A tryptophan on a strand of the Vibrio UPF0231 protein DLR70_12980 marked the site for this antibody Fv, with aromatic side chains from two heavy-chain loops resting against it. Every structure and outcome described here was computed, and none came from a binding experiment.

The target sequence was: MEFEFIKNTLLGEYAVRCNMEHQIVGRWLQEEIGQDLDKLNQVLVLIDKAEQSPAQEFLWTGREISLLVQGDEITVQDNALAYESEHELETDFALYDSESIAACGREDFVALLTQWQSFIQNQGRL

The starting heavy and light chains were: VH: EVQLVQSGAEVKKPGSSVKVSCKASGGTFSDYAISWVRQAPGQGLEWMGVIYLFNGFTWYAQKFQGRVTITADESTSTAYMELSSLRSEDTAVYYCARGDQYIGSQGFDYWGQGTLVTVSS VL: NFMLTQPHSVSESPGKTVTISCTRSSGKKKIKRVQWYQQRPGSAPTTVIYENDKRPSGVPDRFSGSIDSSSNSASLTISGLKTEDEADYYCQSFDALLLRYVFGGGTKLTVL

Backbone model:
Amino acid sequence: MEFEFIKNTLLGEYAVRCNMEHQIVGRWLQEEIGQDLDKLNQVLVLIDKAEQSPAQEFLWTGREISLLVQGDEITVQDNALAYESEHELETDFALYDSESIAACGREDFVALLTQWQSFIQNQGRL
Amino acid sequence: EVQLVQSGAEVKKPGSSVKVSCKASGGTFSDYAISWVRQAPGQGLEWMGVIYLFNGFTWYAQKFQGRVTITADESTSTAYMELSSLRSEDTAVYYCARGDQYIGSQGFDYWGQGTLVTVSS
Amino acid sequence: NFMLTQPHSVSESPGKTVTISCTRSSGKKKIKRVQWYQQRPGSAPTTVIYENDKRPSGVPDRFSGSIDSSSNSASLTISGLKTEDEADYYCQSFDALLLRYVFGGGTKLTVL
């Protein structure tokens, strides 16, 4: 997973760009977490709990985008998927685009979150 | 000790609304999700929706979309369910039920005592 | 919506064993992480099994749960059946993608 952090100094806003396969991950981080470092830490604690209980399925609910965490896999999913599709289909990323759902490994996701935390704490510097 | 205490029974006319309360005691209110489940006389359990208390996110069963509103007040540790445009088939016992905010796969560990809502002309 | 199908009623004699089934509707998804609730008349439901086969504190070990992936079903088994076990029993599952809790239709257990 590749990502870039951007500070808009005119608007005082921070943005995240991810590679094409992980567009929703960047959107989640920007829109559901933003500069709320307490919420970011809550997610980091949840990911750590999931590693310690790999059979357990954890759902972090966002206003528009949620995380499904199980073992070493993080699934980032648009809540709207539940409205448009009540099919009995298994979760299959080939059936959905990366703007609605994406998966990444725990290590990549934690690296994203910790680097975002550093970026915010340094006021967008470095 | 965990308890969920609901408001008392209500009698309503068709077309009106009802708002049922669920006061939680024991534990930290914002650590949980509160679901509402109803049971018509002689019928099974039917999930209506959930509120996740850490961020106020709500999600409703499709059948109740547009008629149900679930809210919470952290200062009083109380969740609410409001059902509008009442019909006779909405006559049921309404339960609140508590689950973990992250582990929905564990279901509900505590239930309120239930609130009978009767919709009659 | 997926459905959880239970028999409408089951009956058995005291001391015997009864099994109540809960089958997820046909489709690609497998049944998983099933709860079982007991409801006596006039009372709120209480959990007897959670996460397929786990018992809450205070639930007798004669209550057990299992999953059968080949039939896409869960089962609640009550051994050493007692008259106090006469109740309605509901299975329940949660789907995190659909953000949805689904109950089975319920099974009335009669102890004769």

Numbering runs sequentially along each chain rather than by an antibody scheme. Residues marked heavy or light belong to the binder, and all others to the target.

Round 1 introduced heavy I103L/Q106K in CDR-H3, where the isoleucine lay against Gln56 and Phe58 and the glutamine grazed Gln56. The modelled interface improved, and this variant became the current lead. Both new residues kept the same partners, while heavy Tyr102 stopped packing against Gln42. Leucine may have fitted better, but the contacts did not explain the gain, and neither mutation could be credited alone.

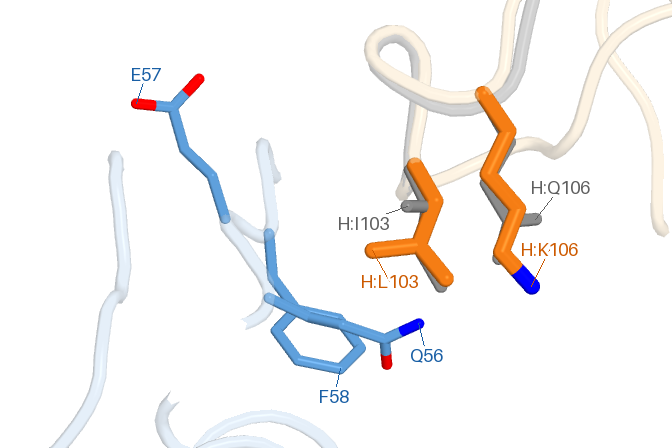
Heavy I103L/Q106K beside Gln56, Glu57 and Phe58, with old side chains gray, new ones orange and target residues blue. The close-ups each come from a single predicted structure, whose polar contacts are dashed; a bond that most other predictions lack is treated as absent in the text.

Round 2 tried heavy Y102N. This CDR-H3 tyrosine rested on Leu46 and Trp60, hydrogen-bonded to Gln42 and paired its backbone with that of Leu59. The mutation was expected to reduce affinity sharply. No reliable pose emerged, probably because a small, polar asparagine could not cover the hydrophobic patch as a ring did.

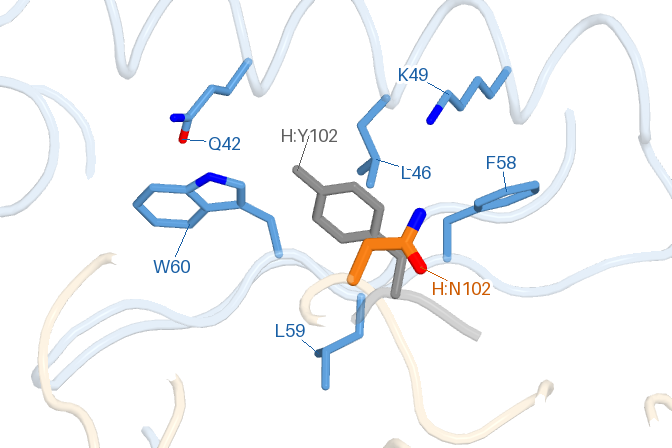
Heavy Y102N near Gln42, Leu46, Leu59 and Trp60.

Round 3, heavy W59V/Y102I, changed the same tyrosine along with a CDR-H2 tryptophan that lay on helical Asn79, Ala82 and Tyr83. The modelled interface deteriorated severely, and the binder could not be placed with confidence. Branched aliphatic side chains seemed poor substitutes for broad rings, although the loss could not be divided between them.

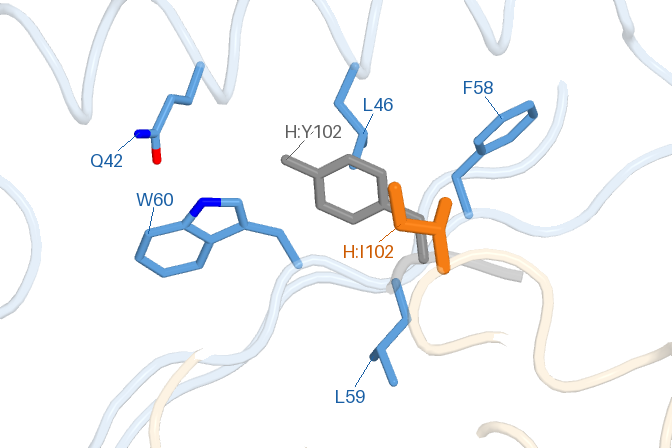
Heavy Y102I near Gln42, Leu46 and Trp60.

In round 4, light D95I replaced a CDR-L3 aspartate close to the similarly charged Glu90. Predicted affinity was essentially unchanged, and the current lead stayed. Isoleucine found no lasting partner, suggesting that any repulsion it relieved had been minor.

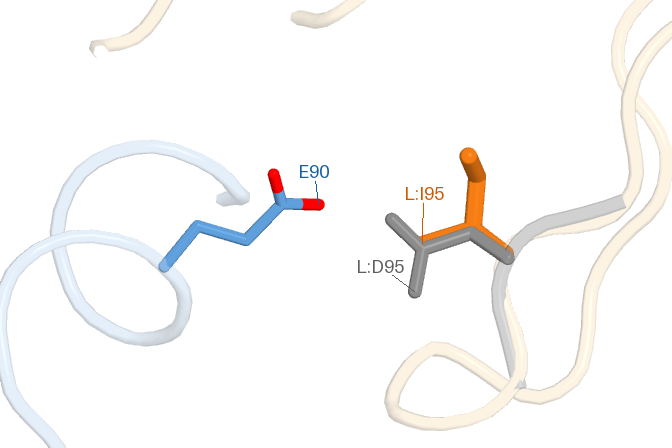
Light D95I beside Glu90.

Round 5 made heavy F57N in CDR-H2, where the phenylalanine touched Thr61, Gly62 and Arg63. The modelled interface held level, and the mutation was not kept. Asparagine still met Arg63 and hydrogen-bonded to the Thr61 backbone, so a polar contact may have offset the lost packing.

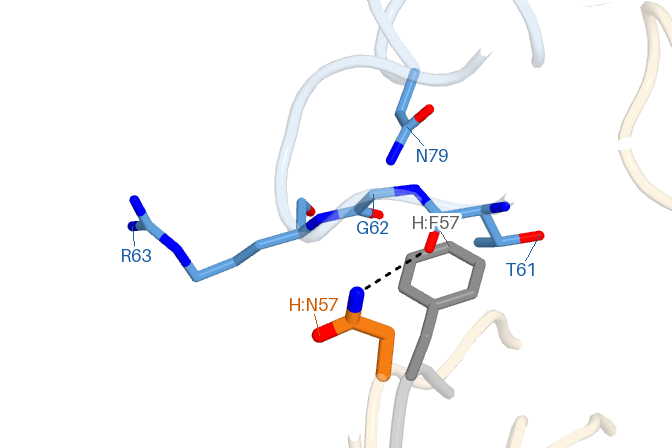
Heavy F57N with Thr61, Gly62 and Arg63.

Round 6 combined light K28Q/L97P. The CDR-L1 lysine formed a salt bridge with Asp92, and the CDR-L3 leucine contacted Gln77 and Leu89. Together they were expected to reduce affinity. Glutamine only brushed Asp92, while proline took over the Leu68 packing and Gln77 hydrogen bond from light Ala96. Light Lys32 also lost its salt bridge to Glu57. Weaker charge pairing or a reshaped loop could have been responsible.

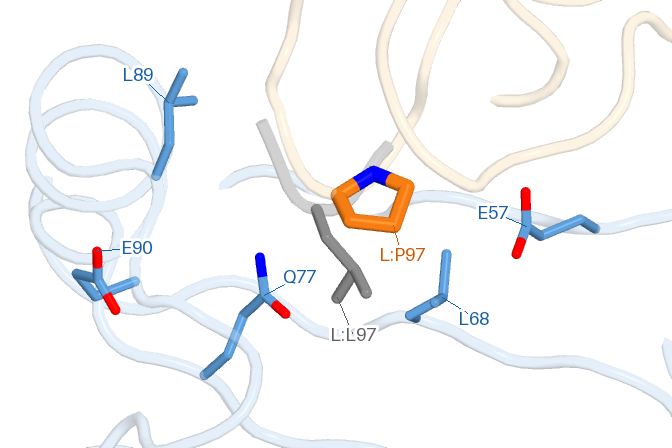
Light L97P among Leu68, Gln77 and Leu89.

Round 7 tested heavy Y52F at a CDR-H2 tyrosine that leaned on Thr61. A large reduction in affinity was predicted, with no dependable pose. Only a hydroxyl had been removed, so that polar group presumably mattered, though the tyrosine's target contacts did not show why.

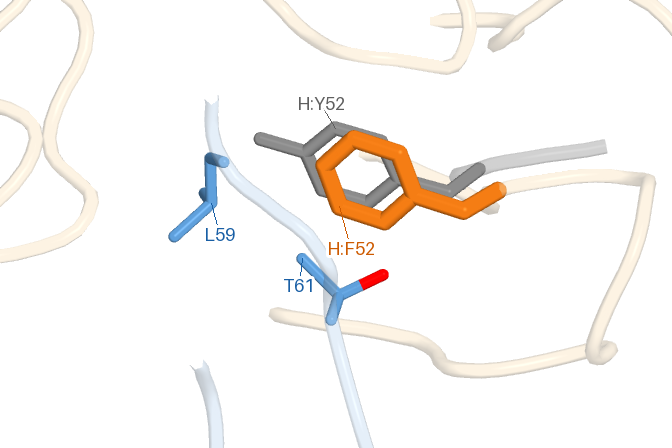
Heavy Y52F beside Leu59 and Thr61.

Round 8 paired heavy Y52F with light K28F, altering the residues that met Thr61 and Asp92, respectively. The modelled interface deteriorated greatly, again leaving the pose uncertain. The heavy mutation had done as much alone, so any cost of giving up the lysine's charge stayed hidden.

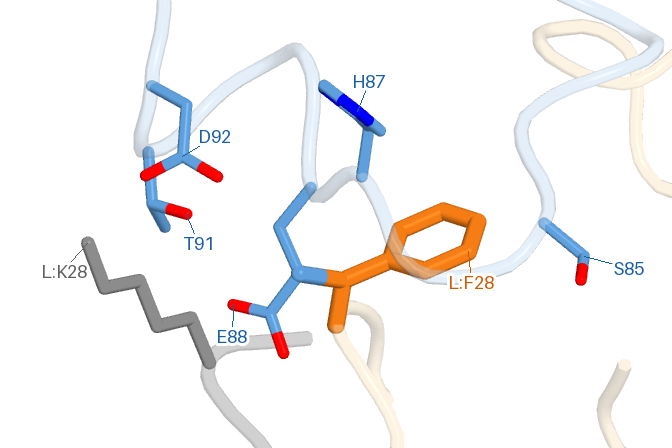
Light K28F near Glu88, Thr91 and Asp92.

In round 9, light R33N replaced a CDR-L1 arginine that hydrogen-bonded to the Ala55 backbone. This was expected to enhance affinity, and it joined the current lead. Asparagine hydrogen-bonded to Glu57, and its shorter side chain may have made a polar contact at less cost in flexibility.

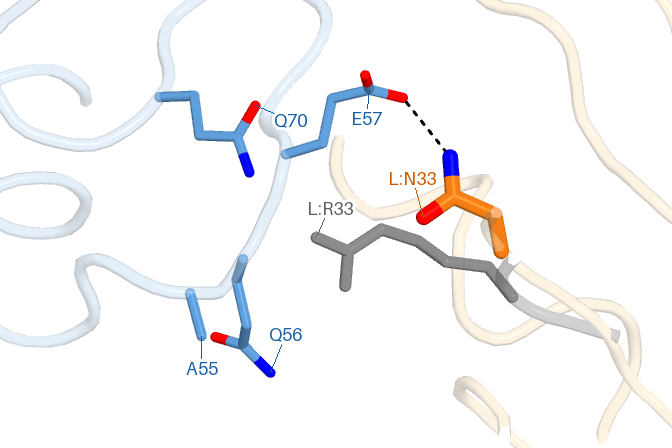
Light R33N with Ala55, Gln56 and Glu57.

Round 10 brought together heavy F57Y and light L99Y. The phenylalanine then touched Thr61 and Gly62, and the CDR-L3 leucine sat against Leu59, Asn79 and Ala82. The modelled interface deteriorated. The heavy tyrosine added Arg63 and the light one Ser66, but light Phe94 left Leu59, light Lys28 stopped packing against Asp92, and light Arg100 lost a salt bridge to Glu86. The extra bulk perhaps displaced the light-chain loops.

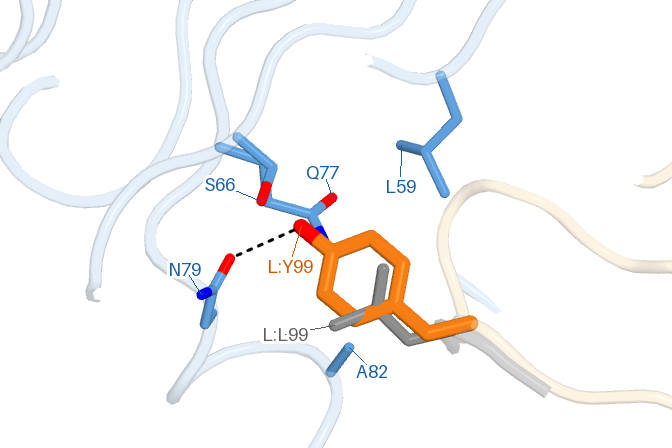
Light L99Y among Leu59, Ser66, Asn79 and Ala82.

Round 11 joined heavy N55L to light F94T. The CDR-H2 asparagine hydrogen-bonded to the Thr61 backbone, and the CDR-L3 phenylalanine contacted Leu59. The pair was expected to reduce affinity greatly. Leucine settled against Trp60 and Thr61 without the hydrogen bond, and threonine made no stable contact. New packing here and elsewhere apparently could not compensate, though either mutation might have dominated.

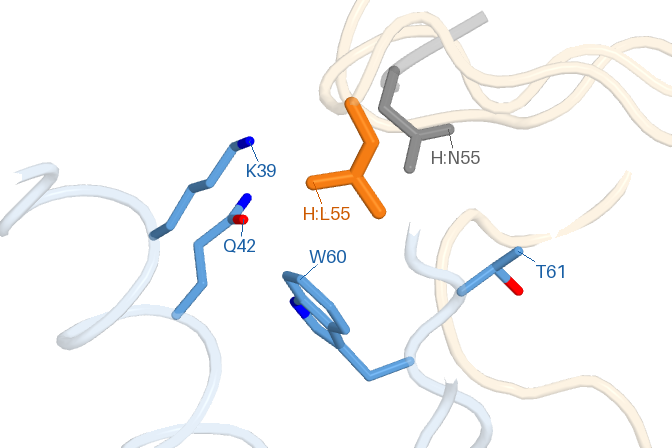
Heavy N55L beside Trp60 and Thr61.

Round 12 made heavy F54L/G104V. The CDR-H2 phenylalanine lay against Gln42, while the CDR-H3 glycine had no consistent partner. The modelled interface improved, and both mutations entered the current lead. Leucine only skimmed Gln42, but valine packed against Glu57 and Leu59, and both it and heavy Ser105 formed backbone hydrogen bonds with the Glu57 backbone. Heavy Asn55 gained a bond to Thr61, although the light-chain salt bridges to Asp92 and Glu86 disappeared. Valine favors extended backbones and may have helped the loop pair with the target strand, but it was never tested alone.

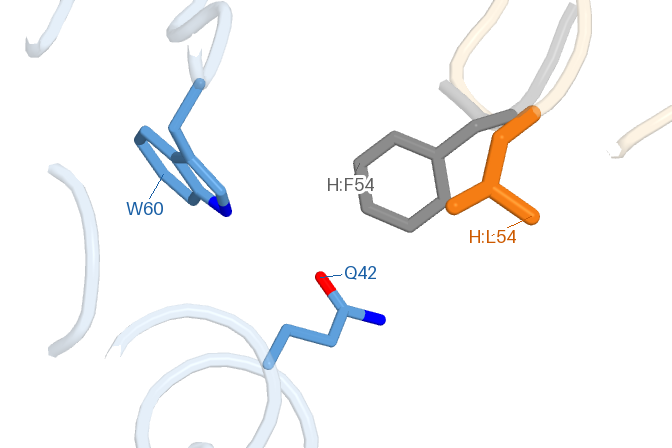
Heavy F54L next to Gln42 and Trp60.

Round 13 tried light G27M at a CDR-L1 glycine in faint contact with Glu88. Expected affinity stayed about the same, and the current lead was retained. Methionine made no persistent contact, probably because this position lay at the rim of the site.

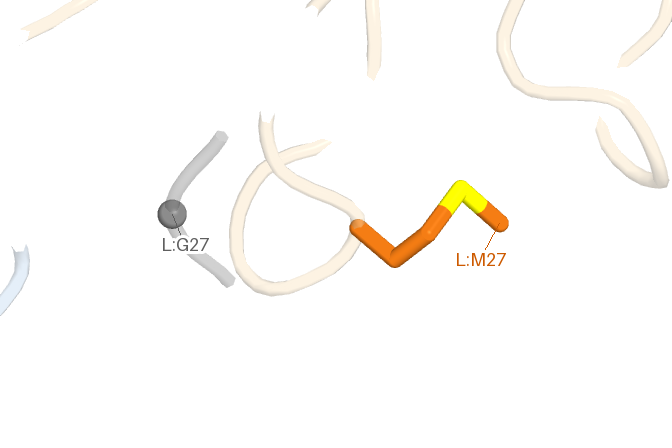
Light G27M, with the old binder laid onto the new pose and no target residue close enough to draw.

In round 14, heavy Y52H/L103Y replaced the tyrosine on Thr61 and the leucine on Gln56 and Phe58. The combination was expected to reduce affinity. Both positions kept their partners, and the new tyrosine hydrogen-bonded to Gln56. However, heavy Ser105 lost its Gln56 packing and Glu57 backbone pairing, and light Asn33 lost a bond to the Ala55 backbone. The larger ring may have disturbed strand pairing, though histidine could also have contributed.

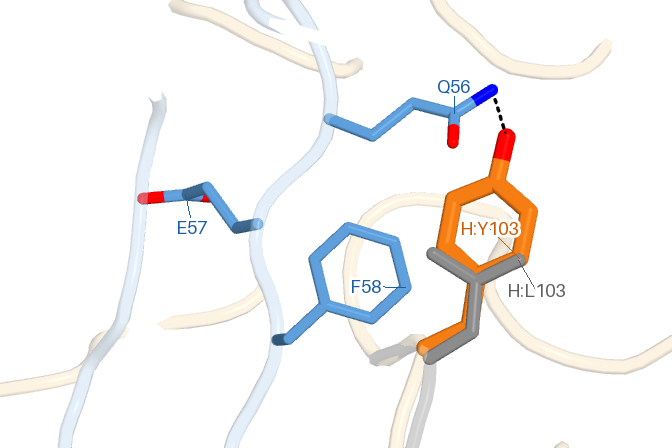
Heavy L103Y with Gln56, Glu57 and Phe58.

Round 15 combined heavy Y102F with light G27D. The tyrosine contacted Leu46, Trp60 and the Leu59 backbone, and the glycine grazed Glu88. The modelled interface was about as good as before, and neither mutation was adopted. Phenylalanine preserved the tyrosine's contacts and added packing against Gln42, while aspartate found no steady partner. At this heavy position, the ring appeared to matter more than its hydroxyl.

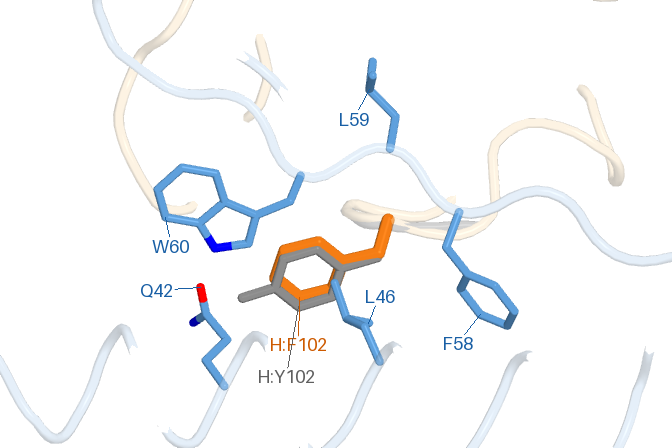
Heavy Y102F near Gln42, Leu46, Leu59 and Trp60.

The best design was therefore the lead from round 12, carrying heavy F54L/I103L/G104V/Q106K and light R33N. Its interface was confidently modelled, and its mutations together were expected to enhance affinity greatly over the start.

Its sequences were: VH: EVQLVQSGAEVKKPGSSVKVSCKASGGTFSDYAISWVRQAPGQGLEWMGVIYLLNGFTWYAQKFQGRVTITADESTSTAYMELSSLRSEDTAVYYCARGDQYLVSKGFDYWGQGTLVTVSS VL: NFMLTQPHSVSESPGKTVTISCTRSSGKKKIKNVQWYQQRPGSAPTTVIYENDKRPSGVPDRFSGSIDSSSNSASLTISGLKTEDEADYYCQSFDALLLRYVFGGGTKLTVL

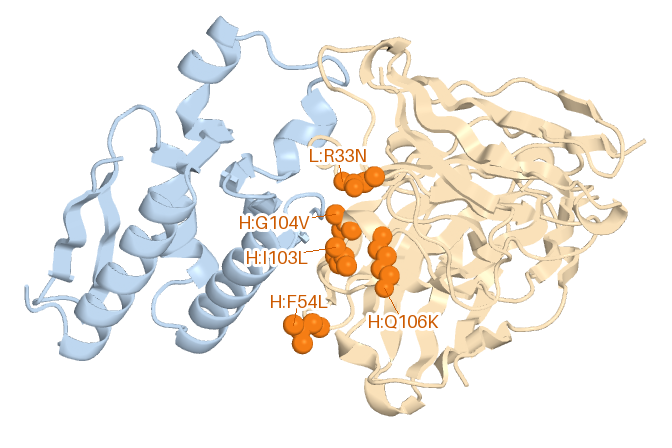
The whole final complex, with the target pale blue, the binder pale orange and side chains that differ from the start as orange spheres.

Overall, the predictions favored a binder that followed the target from Gln56 to Thr61. In CDR-H3, that meant an aromatic ring at heavy 102 against Leu46 and Trp60, leucine at heavy 103 beside Phe58, and backbone pairing with Glu57 through heavy Val104 and Ser105, though the leucine and valine each arrived with another mutation. Around Thr61, they favored tyrosine at heavy 52 and probably a hydrogen-bonding asparagine at heavy 55, with heavy Trp59 covering the nearby helix. The light chain did best with short, polar Asn33 and positive Lys32 facing Glu57, and with a moderately sized leucine at light 99 against Leu59.

Heavy 57 and light 27 and 95 tolerated some change without predicted gain. The clearest things to avoid were a nonaromatic residue at heavy 102 and phenylalanine at heavy 52. Paired mutations also cautioned against proline at light 97, a small residue at light 94, and added bulk that won local contacts while disrupting those of its neighbors.